The target was the conjugal transfer protein TrbA from Megamonas, or possibly one domain of it.

Target sequence: MTIKYNICEKRHEKKMTQKQLAMRAGISTAMVSFIENDKRQPTFLVIASIAKALNVKLDELVEIKDNYHYFRQ

Starting antibody Fv, numbered sequentially along each chain: VH: EVQLQQSGAELVRAGSSVKMSCKASGYNSTKYYMNWVKQRPGQGLEWIGYIYVKFILTKYNEKFKGKTTLTVDKSSSTAYMQLRSLTSEDSAVYFCARDAYDDDTYYMAYWGQGTTLTVSS VL: DISMTQGTSSLSARLGDRVTISCRASQDIDLYLNWYQQKPDGTVSLLIYYASRLGSGVPSRFSGSGSGTDYSLTISTLEQEDIATYFCQQNYQLPETFGGGTKLEIK

Modelled complex:
């Protein structure tokens, strides 16, 4: 099971720079970049702050890649 | 060095559709917004919408939703705007405008020459 | 939608004059204000972005200022090539909106 964070796409839908999103979410620009490039897993508080800053529901940012094959074998 | 070349003037009948193009040269990135802007004769500028090419993400001004469709062909670096159900209100010059950006903001740094659309009854 | 008001639709000035064009937003747009020039032949180009930053290749006689709801474009020394219509535009929120334009003429 893997977790994909759709922050980059949602940020571009809202036409925000990484710096704009970082400022509104109360985190560093580096943190936004790390999360978008899969270099760091956000805490729940961080991802919730990003969702609020983008004015989107939390479930729009999180996609769970399901590996059901492991459990059916 | 980005240059935008728009397709030529169009004369079309009311009720039909038209599709105009905007070809980008000088840089082949897909990480950009292409905006479309309407200007009626003797009037100001009106933002129609944009397409972010990398993800094919479109956003429309509500006034143009249902009237317009924005698409892009990444391989030819060409953006398209289709207008449907044409009326005399659609007679205008249409610009494509490509954003540049820095850390703080986006801005329409590169403009095409405009495509004149005339809708006859 | 954020409406943008340019209080003067037409302005005449002499060569060499200092010219100021104003733009007011219907709400605070936090410096997300750009200025564009449309020449008489219809061509549009960027002058100023983010309220005060000069676009690439734009002469230093152009400057932008303002904050909140009130913004200005200034031409320090008017030249013949500055005959044009000037539009402000906000990109604080979608839809992006333009002012009605200020047509500048040399008298």
């Amino acid at each position: 099971m893997t977790i994909k964070y759709n922050i980059c796409e949602k940020r571009h839908e809202k036409k925000m720079t990484q710096k704009q999103l970082a400022m509104r979410a109360g985190i560093s620009t580096a943190m936004v970049s790390f999360i978008e490039n899969d270099k760091r897993q956000p805490t729940f508080l961080v991802i919730a702050s990003i969702a609020k800053a983008l004015n989107v529901k939390l479930d729009e940012l999180v996609e769970i890649k399901d590996n059901y094959h492991y459990f059916r074998q | 060095e980005v240059q935008l070349q728009q397709s030529g003037a169009e004369l079309v009948r009311a009720g039909s559709s038209v599709k105009m193009s905007c070809k980008a040269s000088g840089y082949n990135s897909t990480k950009y917004y292409m905006n479309w802007v309407k200007q009626r004769p003797g009037q100001g500028l009106e933002w129609i919408g944009y397409i972010y090419v990398k993800f094919i993400l479109t956003k429309y001004n509500e006034k143009f939703k249902g009237k317009t469709t924005l698409t892009v062909d990444k391989s030819s670096s060409t953006a398209y705007m289709q207008l449907r159900s044409l009326t005399s209100e659609d007679s205008a010059v249409y610009f494509c405008a490509r954003d540049a950006y820095d850390d703080d903001t986006y801005y329409m740094a590169y403009w095409g020459q405009g495509t004149t659309l005339t809708v006859s009854s | 939608d954020i409406s943008m008001t340019q209080g003067t639709s037409s302005l005449s000035a002499r060569l060499g004059d200092r010219v100021t064009i104003s733009c007011r937003a219907s709400q605070d747009i936090d410096l997300y204000l750009n200025w564009y020039q449309q020449k008489p032949d219809g061509t549009v180009s960027l002058l100023i972005y983010y309220a005060s930053r000069l676009g690439s290749g734009v002469p230093s006689r152009f400057s932008g200022s303002g904050s909140g709801t009130d913004y200005s474009l200034t031409i320090s020394t008017l030249e013949q090539e500055d005959i044009a219509t000037y539009f402000c535009q906000q990109n604080y929120q979608l839809p992006e909106t333009f002012g009605g334009g200020t047509k500048l003429e040399i008298k």

All structures and binding outcomes described here were predicted by computation, and none was measured.

## Variant 1: heavy position 33

Substituting heavy Tyr33 to Ser was predicted to be very harmful. In the parent, this CDR-H1 tyrosine hydrogen-bonded to the backbone of target His12 and packed against His12 and Lys15. The variant had no reliable pose. Serine retains a hydroxyl, but probably could neither reach that backbone nor replace the ring's surface.

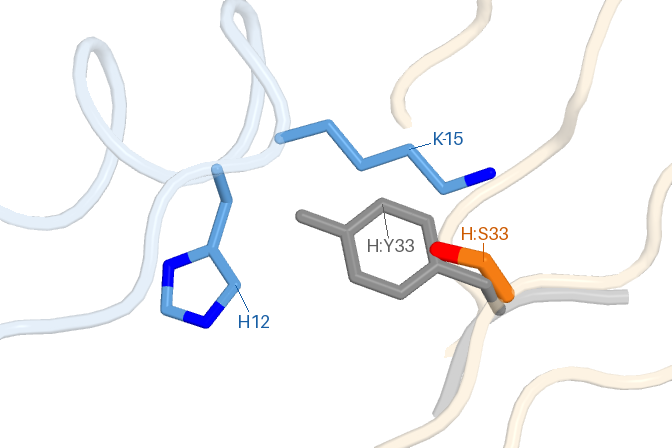
Heavy Tyr33 to Ser beside target His12 and Lys15, with the old side chain gray, the new one orange and target residues blue. Each close-up shows one of several predicted models, with close polar atoms joined by dashes; the discussion ignores those that don't recur across predictions.

## Variant 2: heavy positions 50 and 52

Heavy Tyr50 to Lys with Tyr52 to Asp was predicted to be severely harmful. In CDR-H2, Tyr50 had hydrogen-bonded to the backbone of target Glu13 and lain against Lys15, while Tyr52 both packed against and hydrogen-bonded to His12. Exchanging two rings for charges plausibly stripped away this packing, and no convincing complex emerged.

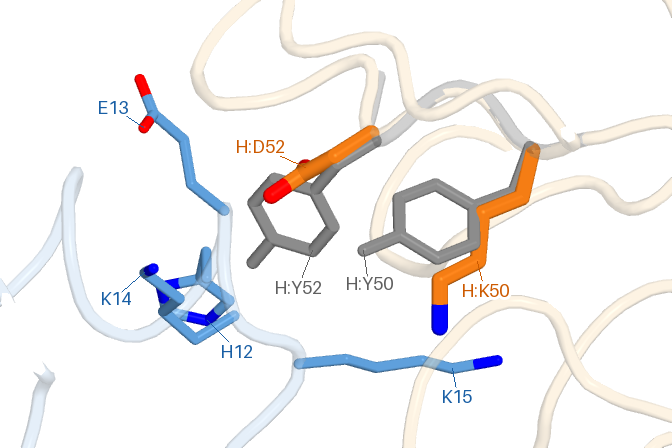
Heavy Tyr50 to Lys and Tyr52 to Asp, overlaid on the parent's pose near target His12, Glu13 and Lys15.

## Variant 3: heavy positions 33, 102 and 103, light 94

Heavy Tyr33 to Phe, Asp102 to Tyr and Asp103 to Thr, with light Leu94 to Val, were together predicted to be harmful. Heavy Asp103 had formed a backbone hydrogen bond to target Thr17, whereas heavy Asp102 and light Leu94 only grazed Thr17 and Glu13, respectively. The new pose was uncertain. Phenylalanine lacks the hydroxyl that bonded to the His12 backbone, a possible but unisolated cause.

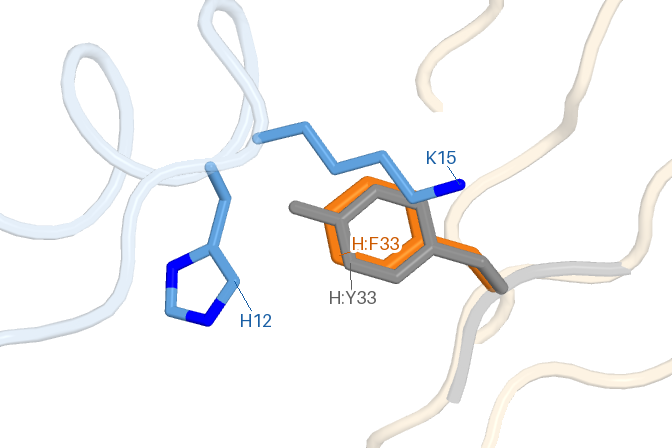
Heavy Tyr33 to Phe, overlaid on the parent's pose beside target His12 and Lys15.

## Variant 4: heavy positions 33, 52, 55 and 57

Combining heavy Tyr33 to Arg, Tyr52 to Gln, Phe55 to Leu and Leu57 to Asp was predicted to be very harmful. All four original residues had touched target His12, with Phe55 also covering Cys8 and Glu9, and Leu57 covering Glu9 and Glu13. No dependable pose remained. Three rings had left this helix, and the new aspartate may have repelled its glutamates.

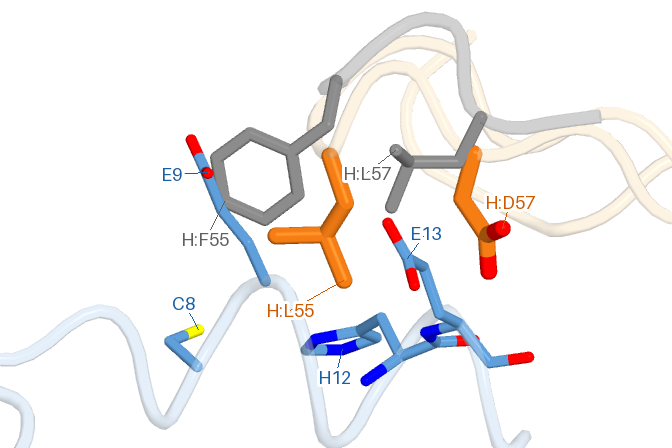
Heavy Phe55 to Leu and Leu57 to Asp, overlaid on the parent's pose near target Cys8, Glu9, His12 and Glu13.

## Variant 5: heavy positions 35, 99 and 106, light 32

Heavy Asn35 to Glu, Asp99 to Trp and Tyr106 to Glu, alongside light Tyr32 to Asn, were predicted to be highly harmful. Heavy Asp99 had formed a salt bridge with target Lys15, which Asn35 only brushed. Heavy Tyr106 had covered the Lys15–Thr17 loop, and light Tyr32 had packed against and hydrogen-bonded to Gln20. The variant could not be placed confidently, and the added acids apparently did not compensate for these losses.

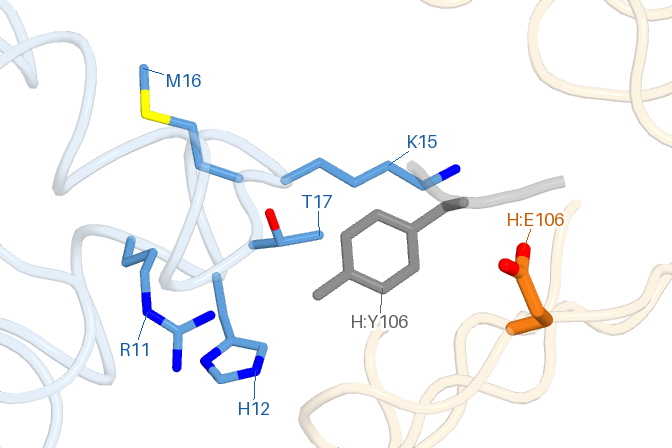
Heavy Tyr106 to Glu, overlaid on the parent's pose near target Lys15, Met16 and Thr17.

## Variant 6: heavy position 106

On its own, heavy Tyr106 to Phe was predicted to be harmless, leaving the design about level with the parent, which was retained. Phenylalanine packed against target Lys15, Met16 and Thr17 just as tyrosine had. The ring, rather than its hydroxyl, thus seemed to be what this CDR-H3 position contributed.

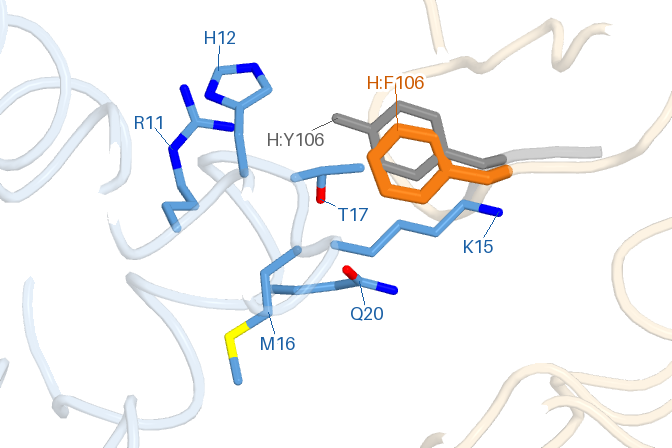
Heavy Tyr106 to Phe beside target Lys15, Met16 and Thr17.

## Variant 7: heavy positions 33 and 103

Pairing heavy Tyr33 to Asn with Asp103 to Trp was predicted to be strongly harmful. The model gave no trustworthy pose. Asparagine was probably too short to reproduce the tyrosine's contacts with target His12 and Lys15, although a bulky tryptophan near Thr17 could also have interfered.

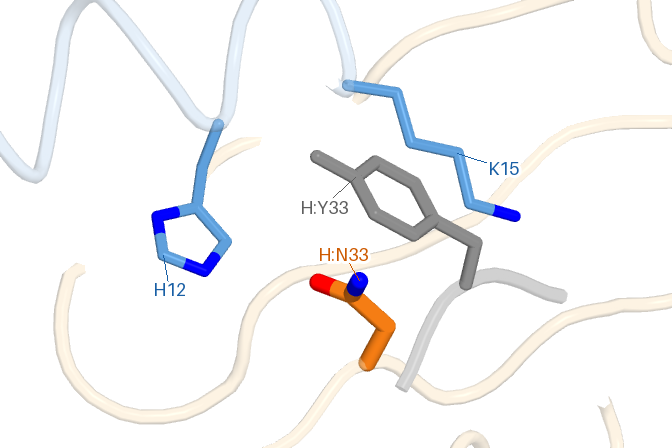
Heavy Tyr33 to Asn beside target His12 and Lys15.

## Variant 8: heavy positions 56 and 103

Heavy Ile56 to Asn and Asp103 to Thr were jointly predicted to be harmless, though without a gain to carry forward. Position 56 made no lasting target contact in either form. Thr103 lost the backbone hydrogen bond to target Thr17 and only skimmed Thr17 and Lys19, suggesting that this bond was dispensable.

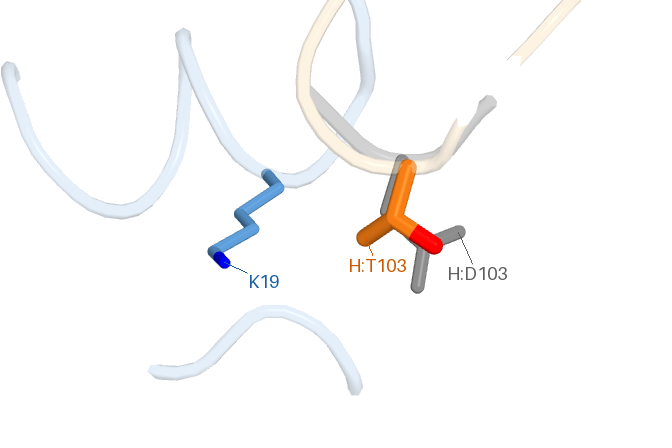
Heavy Asp103 to Thr beside target Lys19.

## Variant 9: heavy positions 33 and 99

The pair heavy Tyr33 to Met and Asp99 to Asn was predicted to be very harmful. Both original residues had engaged target Lys15, and the variant's pose was unreliable. Methionine offers neither a ring nor a hydroxyl, and asparagine keeps aspartate's shape without the charge needed for a salt bridge. Either loss might have sufficed.

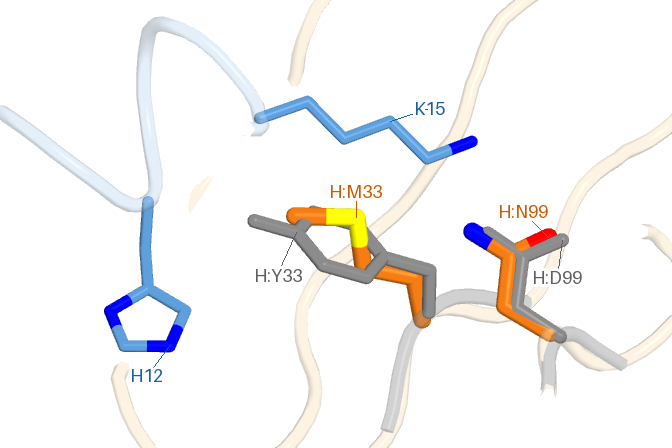
Heavy Tyr33 to Met and Asp99 to Asn, overlaid on the parent's pose near target His12 and Lys15.

## Variant 10: heavy positions 50, 103, 104 and 106

As a group, heavy Tyr50 to Met, Asp103 to Tyr, Asp104 to Ser and Tyr106 to Trp were predicted to be harmful. Serine could not keep the salt bridge between Asp104 and target Lys19, and both tyrosines flanking Lys15 had changed shape. Without a credible pose, these effects could not be separated.

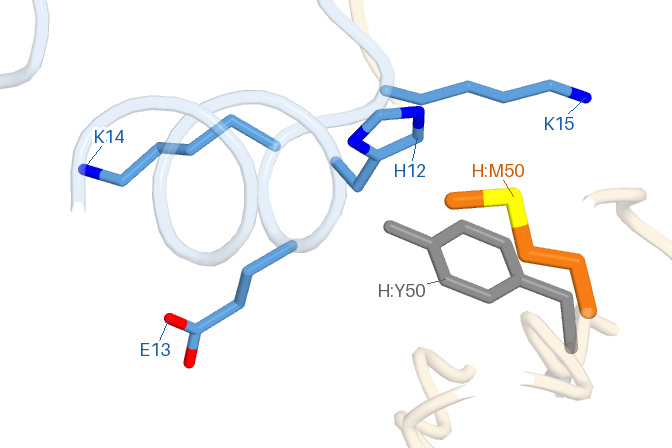
Heavy Tyr50 to Met near target His12, Glu13 and Lys15.

## Variant 11: heavy positions 55 and 57, light 32 and 96

Heavy Phe55 to Leu and Leu57 to His, combined with light Tyr32 to Glu and Glu96 to Gly, were predicted to be severely harmful. Light Glu96 had supplied a second salt bridge to target Lys15, which glycine cannot form. The other substitutions altered residues packed against the Cys8–Glu13 helix and Gln20. No clear pose survived, perhaps because several sites were disturbed at once.

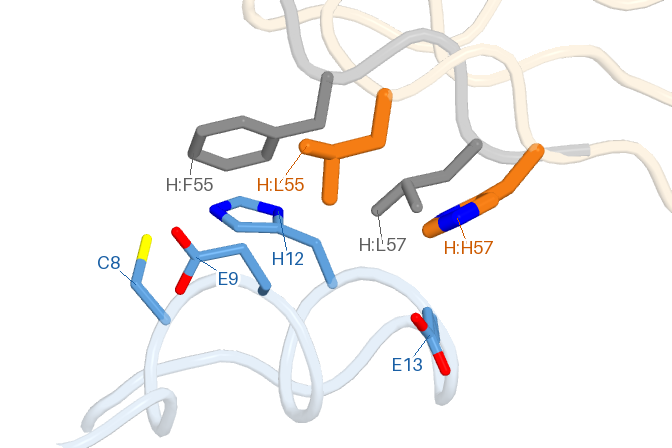
Heavy Phe55 to Leu and Leu57 to His near target Cys8, Glu9, His12 and Glu13.

## Variant 12: heavy position 103, light 94

Heavy Asp103 to Glu with light Leu94 to Phe was predicted to be helpful, and this variant became the parent. Glu103 kept the backbone hydrogen bond to target Thr17 and added packing and a salt bridge with Lys19, presumably through its longer reach. In CDR-L3, Phe94 rested against Lys15, whereas leucine had only grazed Glu13. Light Tyr32 lost its packing against Gln20. Either new residue, or both, could explain the gain.

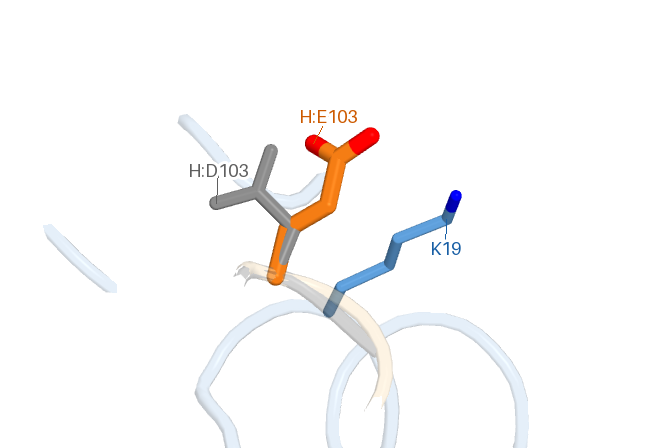
Heavy Asp103 to Glu beside target Lys19.

## Variant 13: heavy positions 50 and 104

Against the new parent, heavy Tyr50 to Glu with Asp104 to Gly was predicted to be very harmful. Asp104 had held a salt bridge to target Lys19 and a backbone hydrogen bond to Gln20. The variant lacked a dependable pose. Glycine removed that charge, while Glu50 replaced a ring with an acid near target Glu13, where repulsion was possible.

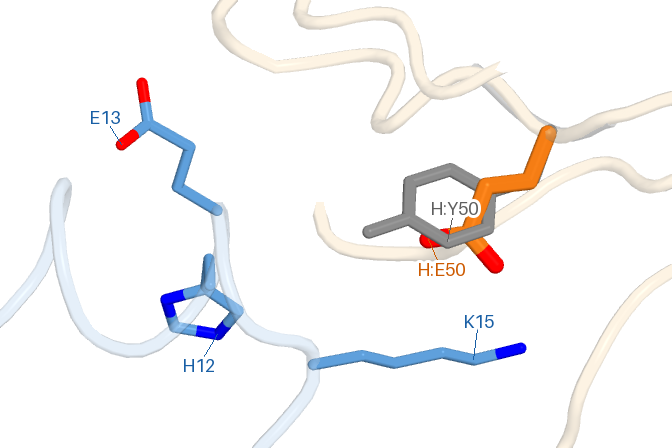
Heavy Tyr50 to Glu, overlaid on the parent's pose near target His12, Glu13 and Lys15.

## Variant 14: heavy positions 28, 31, 34 and 101

Together, heavy Asn28 to Thr, Lys31 to Glu, Met34 to Ile and Tyr101 to Val were predicted to be helpful, and all were carried forward. None of these positions had touched the target consistently, and afterwards only Val101 made a slight contact, with Thr17. The contacts therefore did not explain the improvement.

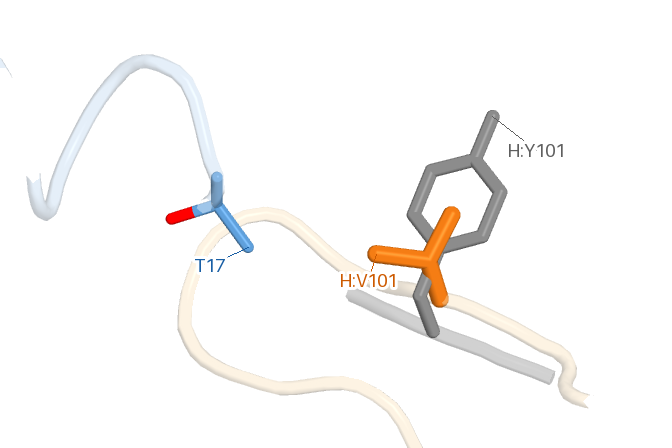
Heavy Tyr101 to Val beside target Thr17.

## Variant 15: heavy positions 33 and 52

Heavy Tyr33 to Phe together with Tyr52 to Asn was predicted to be highly harmful. Both tyrosines had packed against and hydrogen-bonded to target His12, and the variant could not be positioned reliably. Losing a hydroxyl at one position and a ring at the other probably weakened the modelled hold on this histidine.

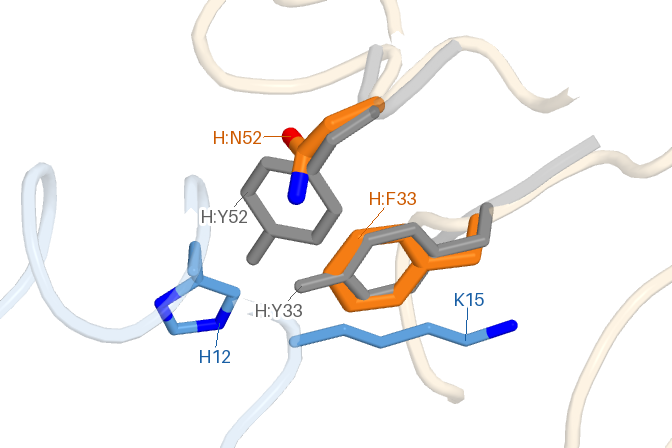
Heavy Tyr33 to Phe and Tyr52 to Asn beside target His12 and Lys15.

## Variant 16: heavy position 50

The single substitution heavy Tyr50 to Trp was predicted to be helpful and was adopted into the parent. Tryptophan gave up the hydrogen bond to the backbone of target Glu13, but packed against Glu13 as well as Lys15. Broad aromatic surface apparently mattered more than that bond, consistent with the poor showing of variants carrying lysine, methionine or glutamate here.

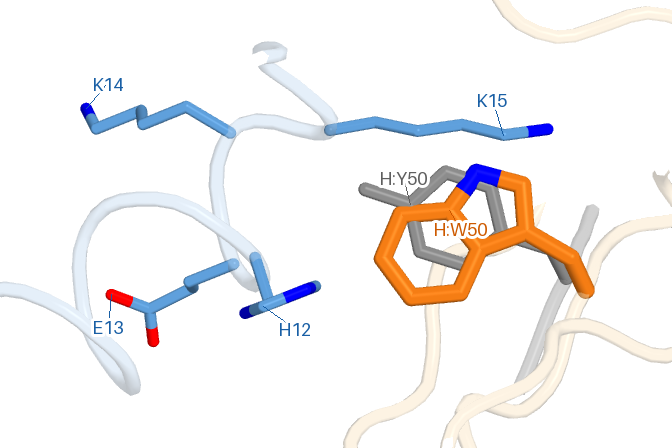
Heavy Tyr50 to Trp near target His12, Glu13 and Lys15.

## Variant 17: heavy position 33

Tested alone, heavy Tyr33 to Arg was predicted to be very harmful. The tyrosine's contacts with target His12 and Lys15 gave way to an uncertain pose. Arginine is long and can donate hydrogen bonds, but it likely fitted poorly in place of the ring and put a positive charge beside Lys15.

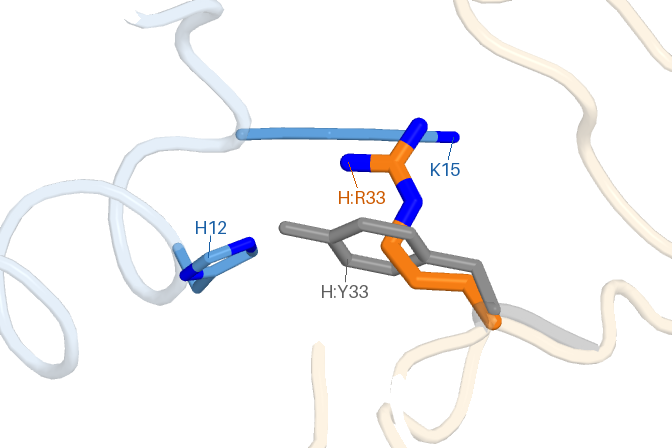
Heavy Tyr33 to Arg, overlaid on the parent's pose beside target His12 and Lys15.

## Variant 18: heavy positions 33, 57, 104 and 106

Heavy Tyr33 to Gly, Leu57 to Ile, Asp104 to Gly and Tyr106 to Asn were collectively predicted to be severely harmful. In this parent, Tyr106 hydrogen-bonded to the backbone of target Met16 besides covering the loop. No convincing pose was found. Removing two rings around Lys15 and an acid at Lys19 probably outweighed the conservative change at position 57.

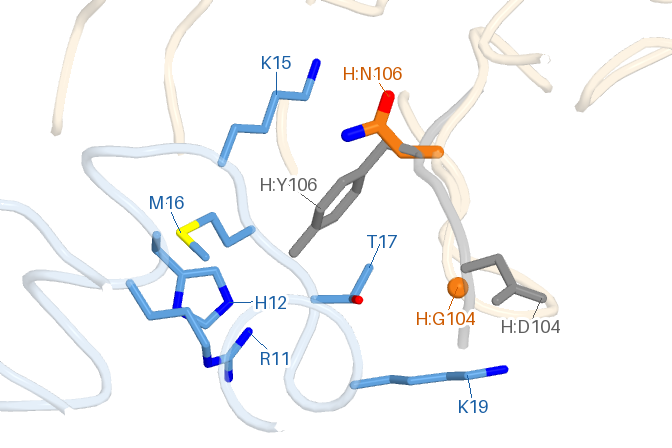
Heavy Tyr106 to Asn and Asp104 to Gly, overlaid on the parent's pose near target Lys15, Met16, Thr17 and Lys19.

## What the predictions favored

The best design was variant 16, which carried heavy Thr28, Glu31, Ile34, Trp50, Val101 and Glu103, with light Phe94. It was predicted to be far better than the start, although its interface was modelled with only moderate confidence.

Final sequence: VH: EVQLQQSGAELVRAGSSVKMSCKASGYTSTEYYINWVKQRPGQGLEWIGWIYVKFILTKYNEKFKGKTTLTVDKSSSTAYMQLRSLTSEDSAVYFCARDAVDEDTYYMAYWGQGTTLTVSS VL: DISMTQGTSSLSARLGDRVTISCRASQDIDLYLNWYQQKPDGTVSLLIYYASRLGSGVPSRFSGSGSGTDYSLTISTLEQEDIATYFCQQNYQFPETFGGGTKLEIK

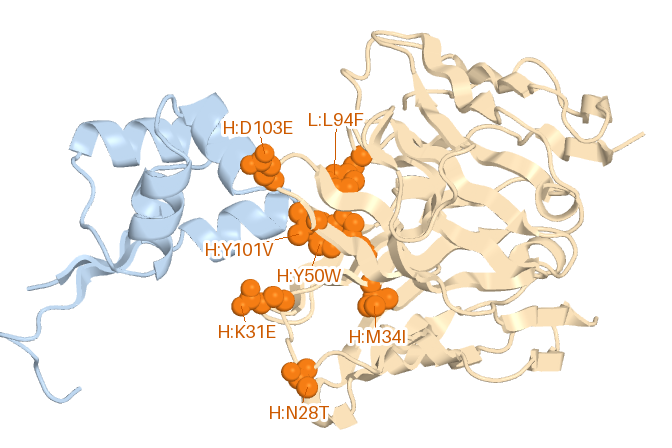
The final complex, with the target pale blue, the binder pale orange and side chains differing from the start as orange spheres.

The predictions favored surrounding target Lys15 with aromatic rings (heavy Tyr33, Trp50 and Tyr106, and light Phe94) and pairing its charge with heavy Asp99 and light Glu96. Tryptophan surpassed tyrosine at heavy 50, while phenylalanine served about equally at heavy 106. The target helix bearing His12 was met by heavy Tyr33 and Tyr52, with hydrophobic packing from Phe55 and Leu57. Farther along, target Lys19 was matched by heavy Glu103 and Asp104, and Gln20 by a hydrogen bond from light Tyr32.

The clearest change to avoid was replacing heavy Tyr33, since every variant that did so was predicted to be worse. The predictions also disfavored trading interface rings for small or charged side chains and removing the acids at heavy 99, heavy 104 or light 96, although, apart from heavy 33, this evidence came only from combined substitutions.